The target is CsgE, a bacterial curli production assembly/transport component.

Target sequence: MLKKLILLVLLFTPVSQADEIELGGMVLDRTISRFGKDFFFYYTSYWRDIPSTNGITVVIHEQVYPQAGTYLWVEMEQTKIFQTYFGRRQNDVKKMAEKAILISINEVARVKADSVFDTPQDNNF

Starting nanobody, numbered sequentially along the chain: EVQLVESGGGLVQTGGSLRLSCTASGSITRFLIMGWYRQVPGTQYELVAGIFSSGTTYYEDSVKGRFTISRDNAKNTLYLQMNSLKPEDTGMYYCAGLLRGSGKWSWGQGTQVTVSS

A model of the two together, with the target as the first chain:
């Protein structure tokens, strides 16, 4: 009886206990246009590979200004870190998302520096 | 694992130029992002210039127009051309690359850049 119970407990050991779940930062979509949705998809796809984003919130905003064109900006922790304005001229959405990600890497490092646990590396570097 | 080795640092006068090189032990196409980080004494590491695998570049505002990042995939080498150097550019410069799909950075050992008045 007890030996069978011990075996059942071992069989119920979650395989996912070996998985390290990092709670990465959130990226919130406040975009409207197809351009904004595409930007959000590219940005989010790269965001997953940035380390140490846990606890950081990013909001991607879009505003249309009738005589000035479309304005998109990225807000991290209530700070505007990237902005782009595009009028009638077509822009490479992927290129803009890539630039925003490169800026975001620096801002993640700066936000983490204002806390006790600074990164991009967790060693004695 | 891809190892990164920097070279080209040194002492230079204000207004001078340096070219940093970063040679990889394997293909640099394995990196989603490569870049040059610097640590100014008393501060965090800062991405000075970055390049995506697509060729998209980024420059920190303080170096824009003075620094140029480039790469040679055939030589597995990343470059940083630094022109019009200022004392504020003094620091340890590191080559780094974010391996695709891993969330892990490879770092070099760094090369010192010192800009004198």
């Amino acid at each position: 009886m007890l030996k069978k119970l011990i075996l059942l407990v071992l069989l119920f050991t979650p395989v996912s206990q070996a998985d390290e779940i990092e709670l990465g930062g959130m990226v919130l979509d406040r975009t409207i246009s197809r351009f904004g949705k595409d930007f959000f998809f590219y940005y989010t796809s790269y965001w997953r590979d940035i380390p140490s984003t846990n606890g950081i919130t990013v909001v991607i905003h879009e505003q249309v200004y009738p005589q000035a064109g479309t304005y998109l900006w990225v807000e991290m922790e209530q700070t505007k870190i990237f902005q782009t304005y595009f009028g009638r001229r077509q822009n490479d959405v992927k290129k803009m998302a890539e630039k925003a990600i490169l800026i975001s890497i620096n801002e993640v490092a700066r936000v983490k520096a204002d806390s006790v646990f600074d990164t991009p590396q967790d060693n004695n570097f | 694992e891809v190892q990164l080795v920097e070279s080209g640092g040194g002492l230079v006068q204000t207004g001078g130029s340096l070219r940093l090189s970063c040679t990889a032990s394997g293909s640099i196409t394995r990196f989603l992002i490569m870049g040059w980080y610097r640590q100014v004494p008393g501060t965090q590491y800062e991405l000075v210039a970055g390049i995506f695998s697509s060729g998209t570049t980024y420059y920190e505002d303080s170096v824009k127009g003075r620094f140029t990042i480039s790469r040679d995939n055939a030589k597995n080498t990343l470059y940083l051309q630094m022109n019009s150097l200022k004392p504020e550019d003094t620091g340890m410069y590191y080559c780094a690359g974010l391996l695709r799909g891993s969330g892990k950075w490879s770092w070099g050992q760094g090369t010192q850049v010192t800009v004198s008045s």

All structures were computed rather than measured, and each mutation's effect was inferred from how a predictive model rated the interface.

## Round 1: F52L

The F52L change was predicted to hurt binding badly. In the binder's CDR2, Phe52 had rested against the target's Tyr46, Glu98, Ile101 and Leu102, touching two helical segments at once. With leucine there, the model found no reliable way to dock the binder. Leucine is also hydrophobic, but its shorter, branched shape may have fitted this patch poorly. The starting sequence remained the working design.

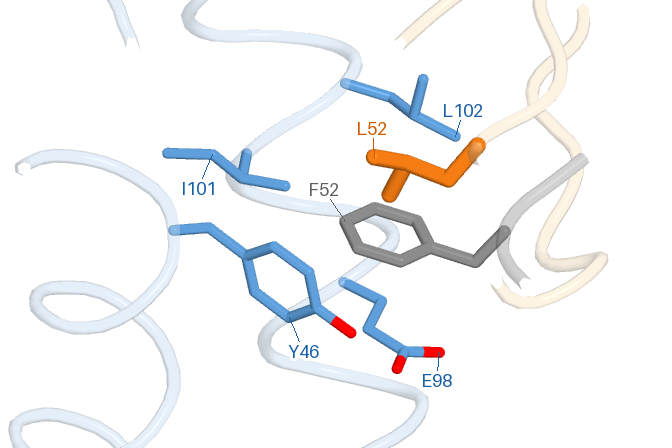
F52L beside the target's Tyr46, Glu98, Ile101 and Leu102, with the old side chain in gray, the new one in orange and target residues in blue. Only one of the repeated predictions is pictured each time, with dashes for its possible hydrogen bonds; some don't hold up in repeat predictions, and the text doesn't count them.

## Round 2: T56A

T56A, the prediction suggested, may render the binder far less potent than the working design. Thr56, also in CDR2, had hydrogen-bonded to the target's Glu98 while lying against Lys95, Glu98 and Lys99. Alanine has neither threonine's hydroxyl nor its branch, so it probably gave up both the bond and some packing. No dependable complex emerged, and threonine stayed.

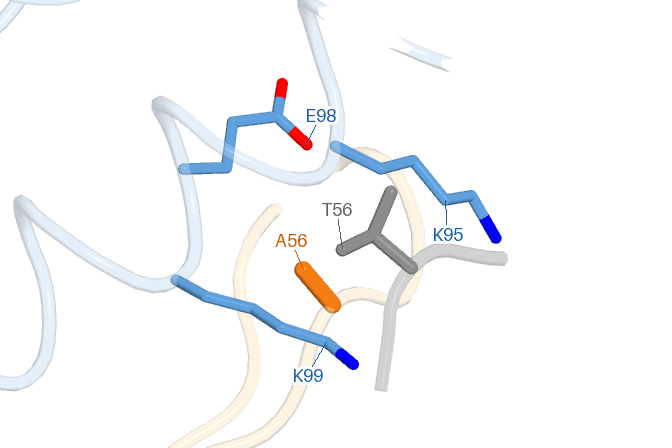
T56A with the target's Lys95, Glu98 and Lys99.

## Round 3: S102V

Predicted binding after S102V was tentatively improved. The binder's Ser102, in CDR3, only grazed the target's Asp49, and valine did the same, so direct contacts did not explain the gain. The binder did settle into a different position on the target, perhaps because the branched valine altered the loop's preferred shape. S102V entered the working design.

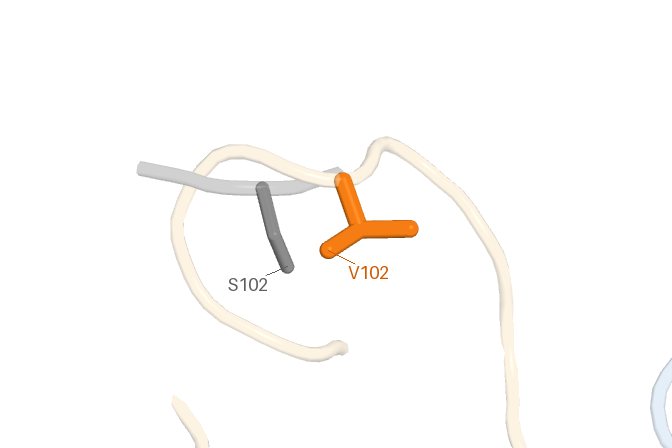
S102V, with no target residue near enough to be drawn.

## Round 4: L98D

The L98D variant was expected to show weaker binding than the working design. The binder's Leu98, in CDR3, had leaned on the target's Asp49. Aspartate kept that contact but brought two negative charges together, a likely source of repulsion.

Elsewhere, the binder's Trp105 gained a hydrogen bond to the Asp49 backbone, but its Gly101 lost a backbone hydrogen bond to Asp49 and its Ile33 came away from the target's Leu102. Leucine was retained.

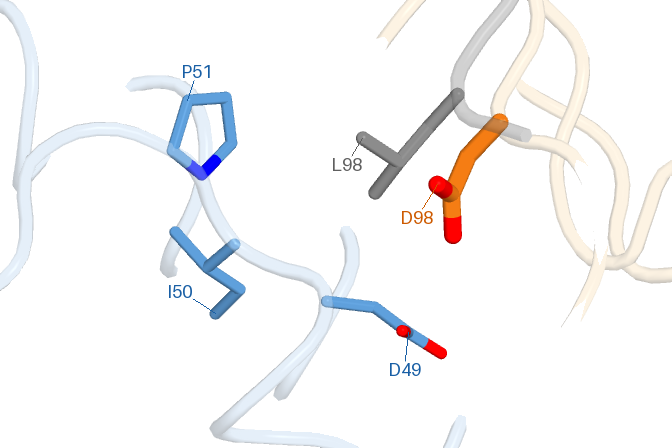
L98D near the target's Asp49, Ile50 and Pro51.

## Round 5: K104L

Our model estimated that K104L diminished binding. Neither lysine nor leucine at this CDR3 position touched the target consistently, so the contacts offered no explanation. Losing a positive charge, or exposing a greasy side chain to water, could have had an indirect cost. The mutation was dropped.

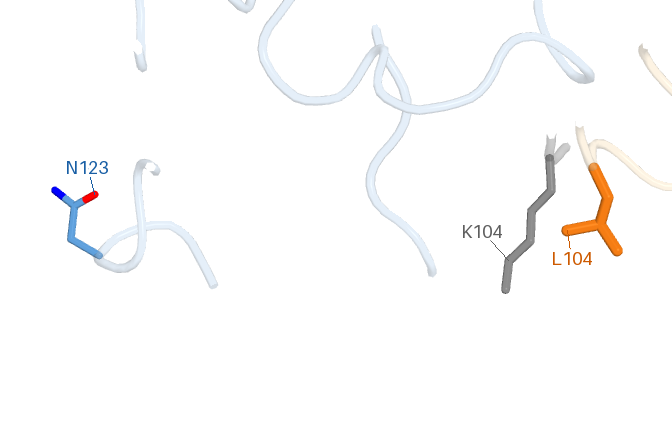
K104L and the target's Asn123.

## Round 6: G103L

The G103L change helped binding in the model. Gly103 in the binder's CDR3 had only brushed the target's Asp49 and Pro51, whereas leucine made real contact with Asp49. The binder's Leu98 also picked up the target's Ile50.

Glycine has no side chain to offer, so a larger residue plausibly filled unused space where the target's helix runs into a loop, and may have steadied CDR3 as well. G103L joined S102V in the working design.

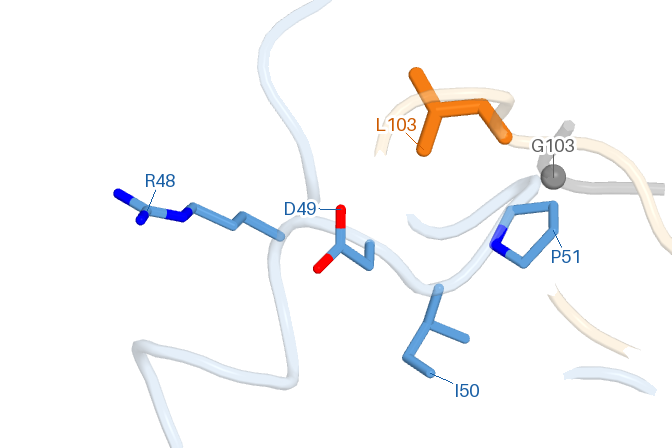
G103L alongside the target's Arg48, Asp49, Ile50 and Pro51.

## Round 7: F52M

F52M may leave the binder about as potent as the working design, according to the prediction. Methionine preserved the contacts Phe52 had made with the target's Tyr46, Glu98 and Leu102, losing only Ile101. An aromatic ring therefore seemed dispensable. Methionine is long and flexible, and could perhaps mold itself to the patch in a way that leucine could not. With no clear gain, phenylalanine stayed.

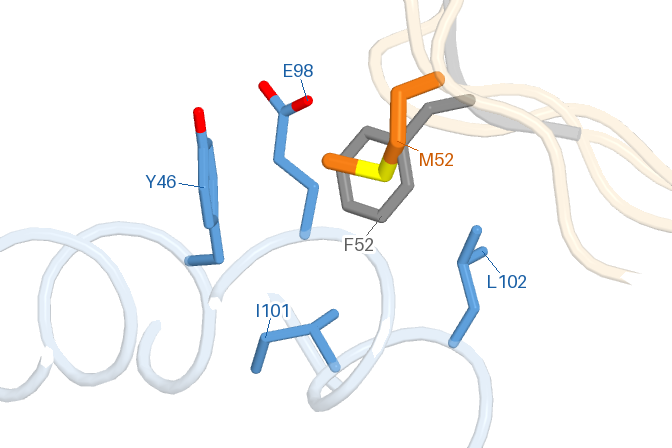
F52M among the target's Tyr46, Glu98, Ile101 and Leu102.

## Round 8: F52R

Modelled binding after F52R was sharply reduced. The contacts of the binder's Phe52 with the target's Tyr46, Glu98, Ile101 and Leu102 gave way to a complex the model could not place with confidence. Arginine might in principle pair with Glu98, but the rest of this patch is largely hydrophobic, and burying a charge there was probably costly. Length and flexibility alone were evidently not enough, and the mutation was discarded.

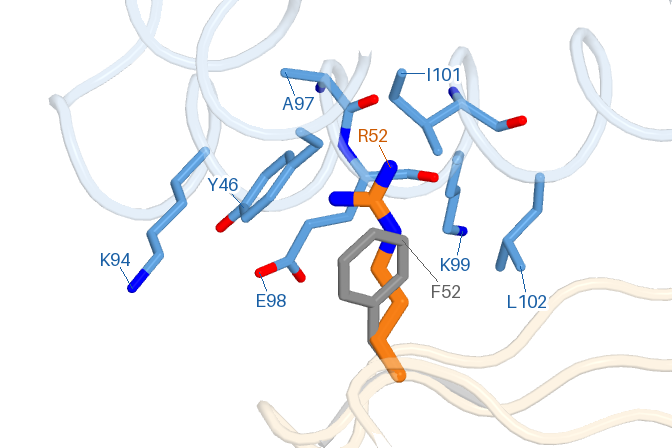
F52R laid onto the earlier design's pose, with nearby target residues including Tyr46, Glu98, Ile101 and Leu102.

## Round 9: Y58F

The Y58F variant was predicted to bind far more weakly than the working design. Tyr58 in the binder's CDR2 had lain against the target's Leu102 and Ile103. Phenylalanine removed only the hydroxyl, yet no convincing docking remained.

Tyr58 had hydrogen-bonded to the target's Asn106 in the starting design, but that bond was no longer evident in the working design, so it could not simply be blamed. The position may still have preferred a polar tip. Tyrosine was kept.

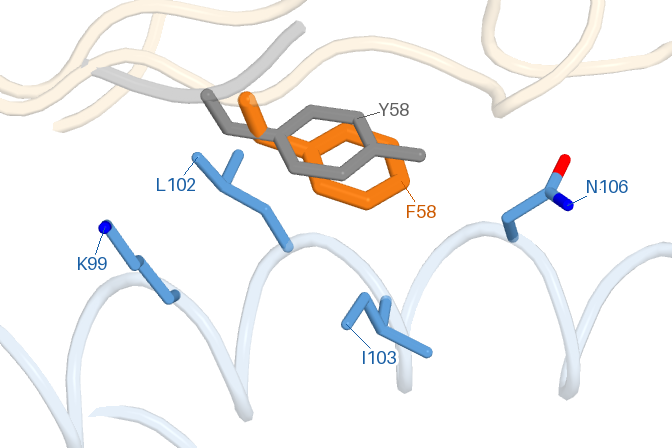
Y58F next to the target's Lys99, Leu102, Ile103 and Asn106.

## Round 10: L103Q

Our model estimated that L103Q left binding essentially unchanged. Like the leucine it replaced in CDR3, glutamine sat against the target's Asp49. It also reached Pro51 and hydrogen-bonded to the backbone of Arg48.

The extra contacts brought no predicted benefit, possibly because a polar group must give up bonds to water to make them. Having a sizeable side chain here seemed to matter more than its polarity. The working design kept Leu103.

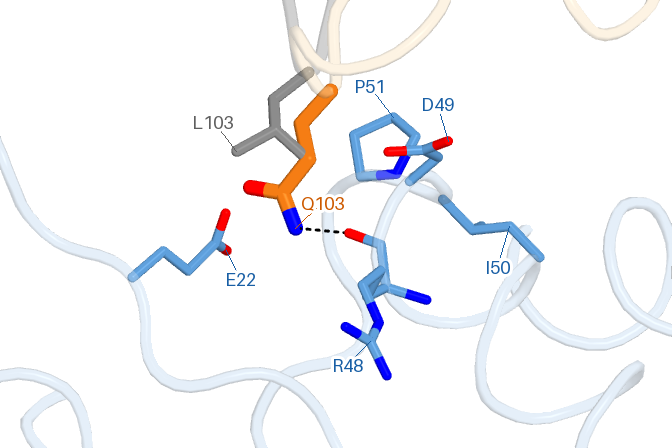
L103Q with target residues including Arg48, Asp49 and Pro51.

## Round 11: Y58V

The Y58V change was computed to hurt binding severely. Where the binder's Tyr58 had touched the target's Leu102 and Ile103, valine touched Lys99 and Leu102. The binder shifted on the target, and its Leu98 lost contact with Ile50. Both a large and a small purely hydrophobic replacement had now fared poorly at position 58, which suggested that greasiness alone did not suit it. Y58V was set aside.

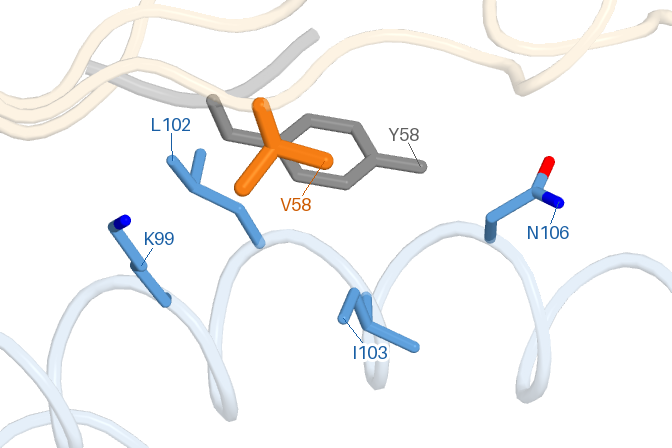
Y58V facing the target's Lys99, Leu102, Ile103 and Asn106.

## Round 12: S54D

S54D may make the binder much less potent than the working design, going by the model. Ser54 in CDR2 had formed a hydrogen bond with the target's Glu98. Aspartate normally cannot donate that bond from its side chain, and it would set one negative charge against another. That combination likely explained why no trustworthy complex was found. Serine stayed.

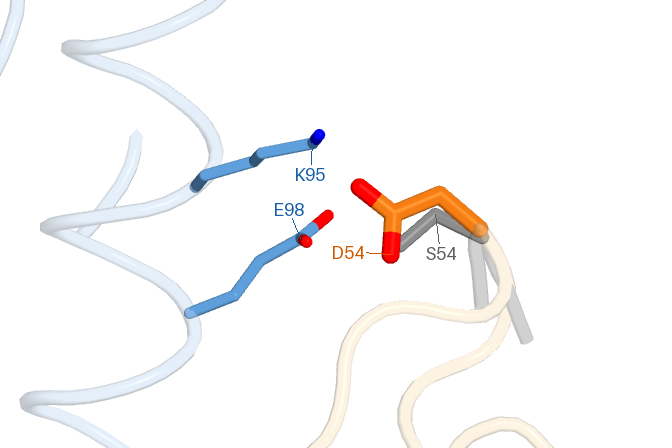
S54D laid onto the earlier design's pose, near the target's Lys95 and Glu98.

## Round 13: R100K

Predicted binding after R100K fell steeply. Arg100 in the binder's CDR3 had pressed against the target's Asp49, formed a salt bridge with it and hydrogen-bonded to the backbone of Ser45. Lysine carried the same charge but made no lasting contact.

The binder also lost Leu32's contact with Asp49, Leu98's with Ile50 and Gly101's backbone hydrogen bond to Asp49, gaining only a contact between its Tyr94 and the target's Pro120. Arginine's broad guanidinium group can hold several partners at once, and it probably anchored the loop. It was retained.

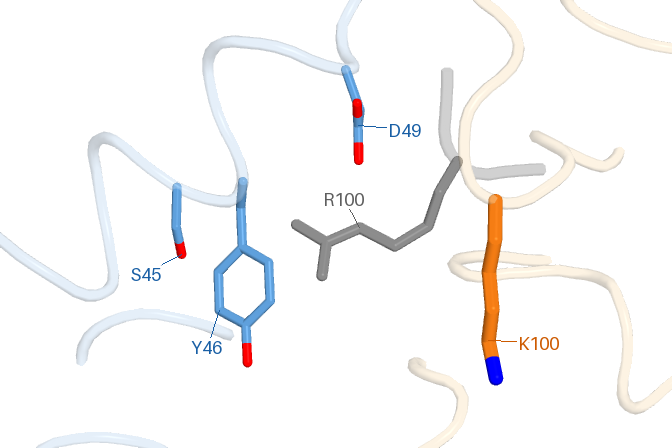
R100K by the target's Ser45, Tyr46 and Asp49.

## Round 14: T56S

The T56S variant was expected to bind much more weakly than the working design. The binder's Thr56 had been hydrogen-bonded to the target's Glu98 and nestled against Glu98 and Lys99. Serine kept a hydroxyl, but as with alanine, the model could not settle on a complex. Threonine's methyl group may have supplied needed packing or held the hydroxyl in the proper orientation. Thr56 remained.

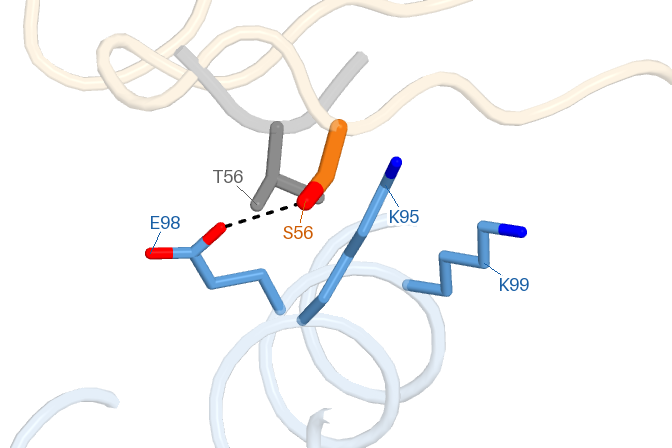
T56S beside the target's Lys95, Glu98 and Lys99.

## Round 15: G101L

Our model estimated that G101L greatly diminished binding. The binder's Gly101 had hydrogen-bonded to the target's Asp49 through its backbone, and the leucine variant had no credible docked structure. Glycine permits backbone angles and close approaches that are difficult for other residues, and this part of CDR3 may have needed either. The same swap had been favorable at position 103, but here it was not kept.

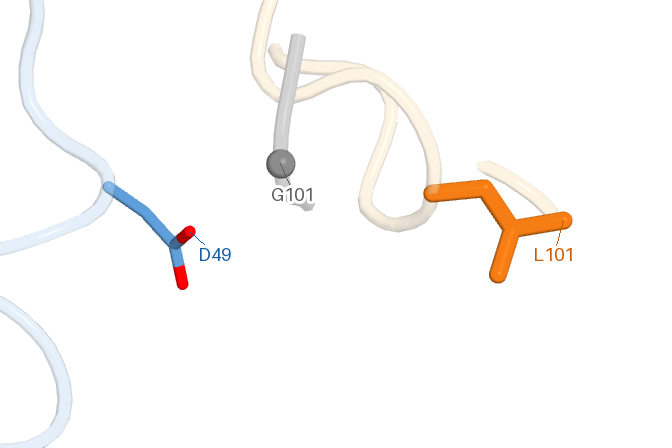
G101L laid onto the earlier design's pose, with the target's Asp49.

## Round 16: Y58N

The Y58N change was predicted to help binding. Although much smaller than tyrosine, asparagine maintained contact with the target's Leu102 and Ile103, and the binder's framework residue Leu47 gained a contact with the target's Ile105.

Tyrosine and asparagine both end in a polar group, which phenylalanine and valine lack, and the smaller residue may have let the framework sit closer. No new hydrogen bond appeared to confirm a role for that polarity, however. Y58N was added to the working design.

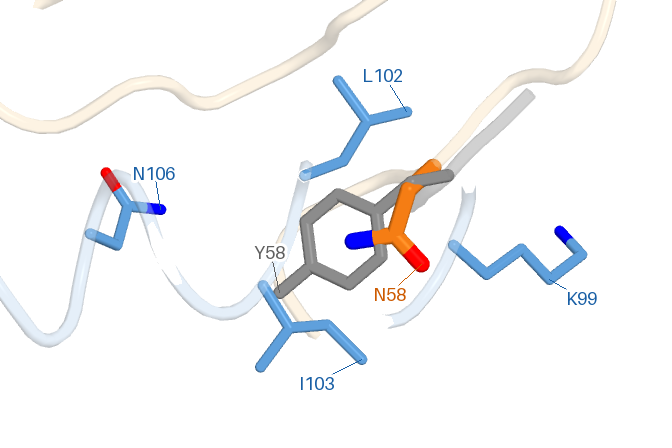
Y58N with the target's Lys99, Leu102, Ile103 and Asn106.

## Round 17: F52M

F52M, now combined with Asn58, may leave the binder's predicted potency level with the working design's. Methionine again kept phenylalanine's contacts with the target's Tyr46, Glu98 and Leu102 while missing Ile101. The binder's Ile33, in CDR1, traded the target's Leu102 for Ile105. The repeat supported methionine as a workable substitute, but Phe52 stayed.

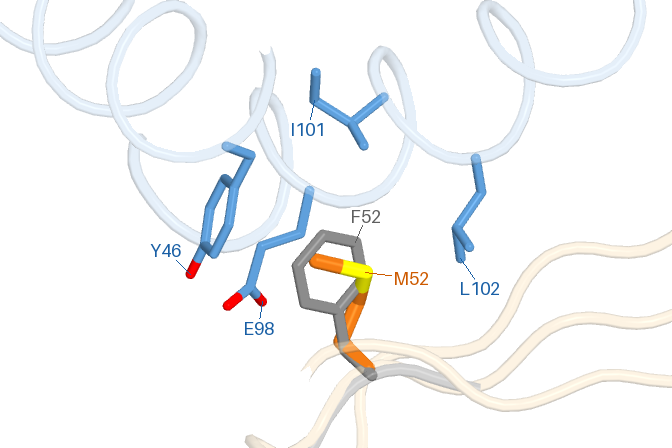
F52M against the target's Tyr46, Glu98, Ile101 and Leu102.

## The resulting design

The best design carried Y58N, S102V and G103L. It was predicted to bind far better than the starting nanobody, with a confidently modelled interface.

Final sequence: EVQLVESGGGLVQTGGSLRLSCTASGSITRFLIMGWYRQVPGTQYELVAGIFSSGTTNYEDSVKGRFTISRDNAKNTLYLQMNSLKPEDTGMYYCAGLLRGVLKWSWGQGTQVTVSS

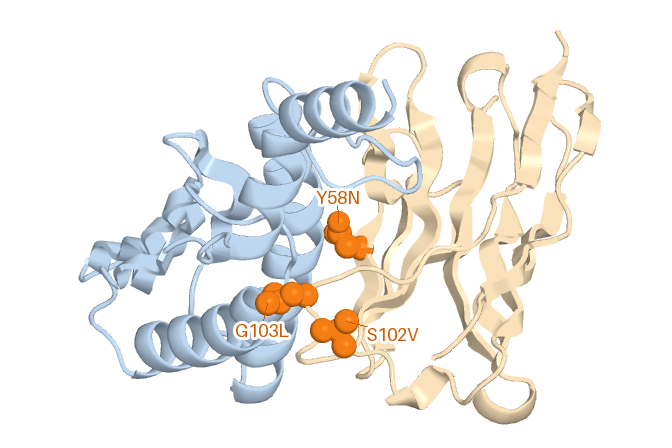
The whole final complex, with the target in pale blue, the binder in pale orange and the side chains that differ from the start as orange spheres.

## What CsgE wants from a binder

The predictions favor a CDR2 closely fitted to the target's helices. Binder position 52 suits phenylalanine or methionine, covering the target's Tyr46, Glu98 and Leu102. Ser54 and Thr56 supply hydrogen bonds to the target's Glu98, with threonine's methyl apparently needed too. At binder position 58, beside the target's Leu102 and Ile103, small, polar asparagine did best.

The other anchor is the target's Asp49. Here the models favor a salt bridge from the binder's Arg100, a backbone hydrogen bond from Gly101, and a sizeable side chain, leucine or glutamine, at 103. Leu98, Val102 and Lys104 were also preferred in CDR3, the latter two for reasons the contacts did not reveal. The binder's Leu32, Ile33, Leu47 and Trp105 add hydrophobic contacts, though they were never varied.

The predictions argue against acidic residues facing the target's Asp49 or Glu98, arginine or leucine at binder position 52, purely hydrophobic residues at 58, and bulk at 101. They also warn against trusting conservative swaps: removing Thr56's methyl, removing Tyr58's hydroxyl and replacing Arg100 with lysine each carried a large predicted cost.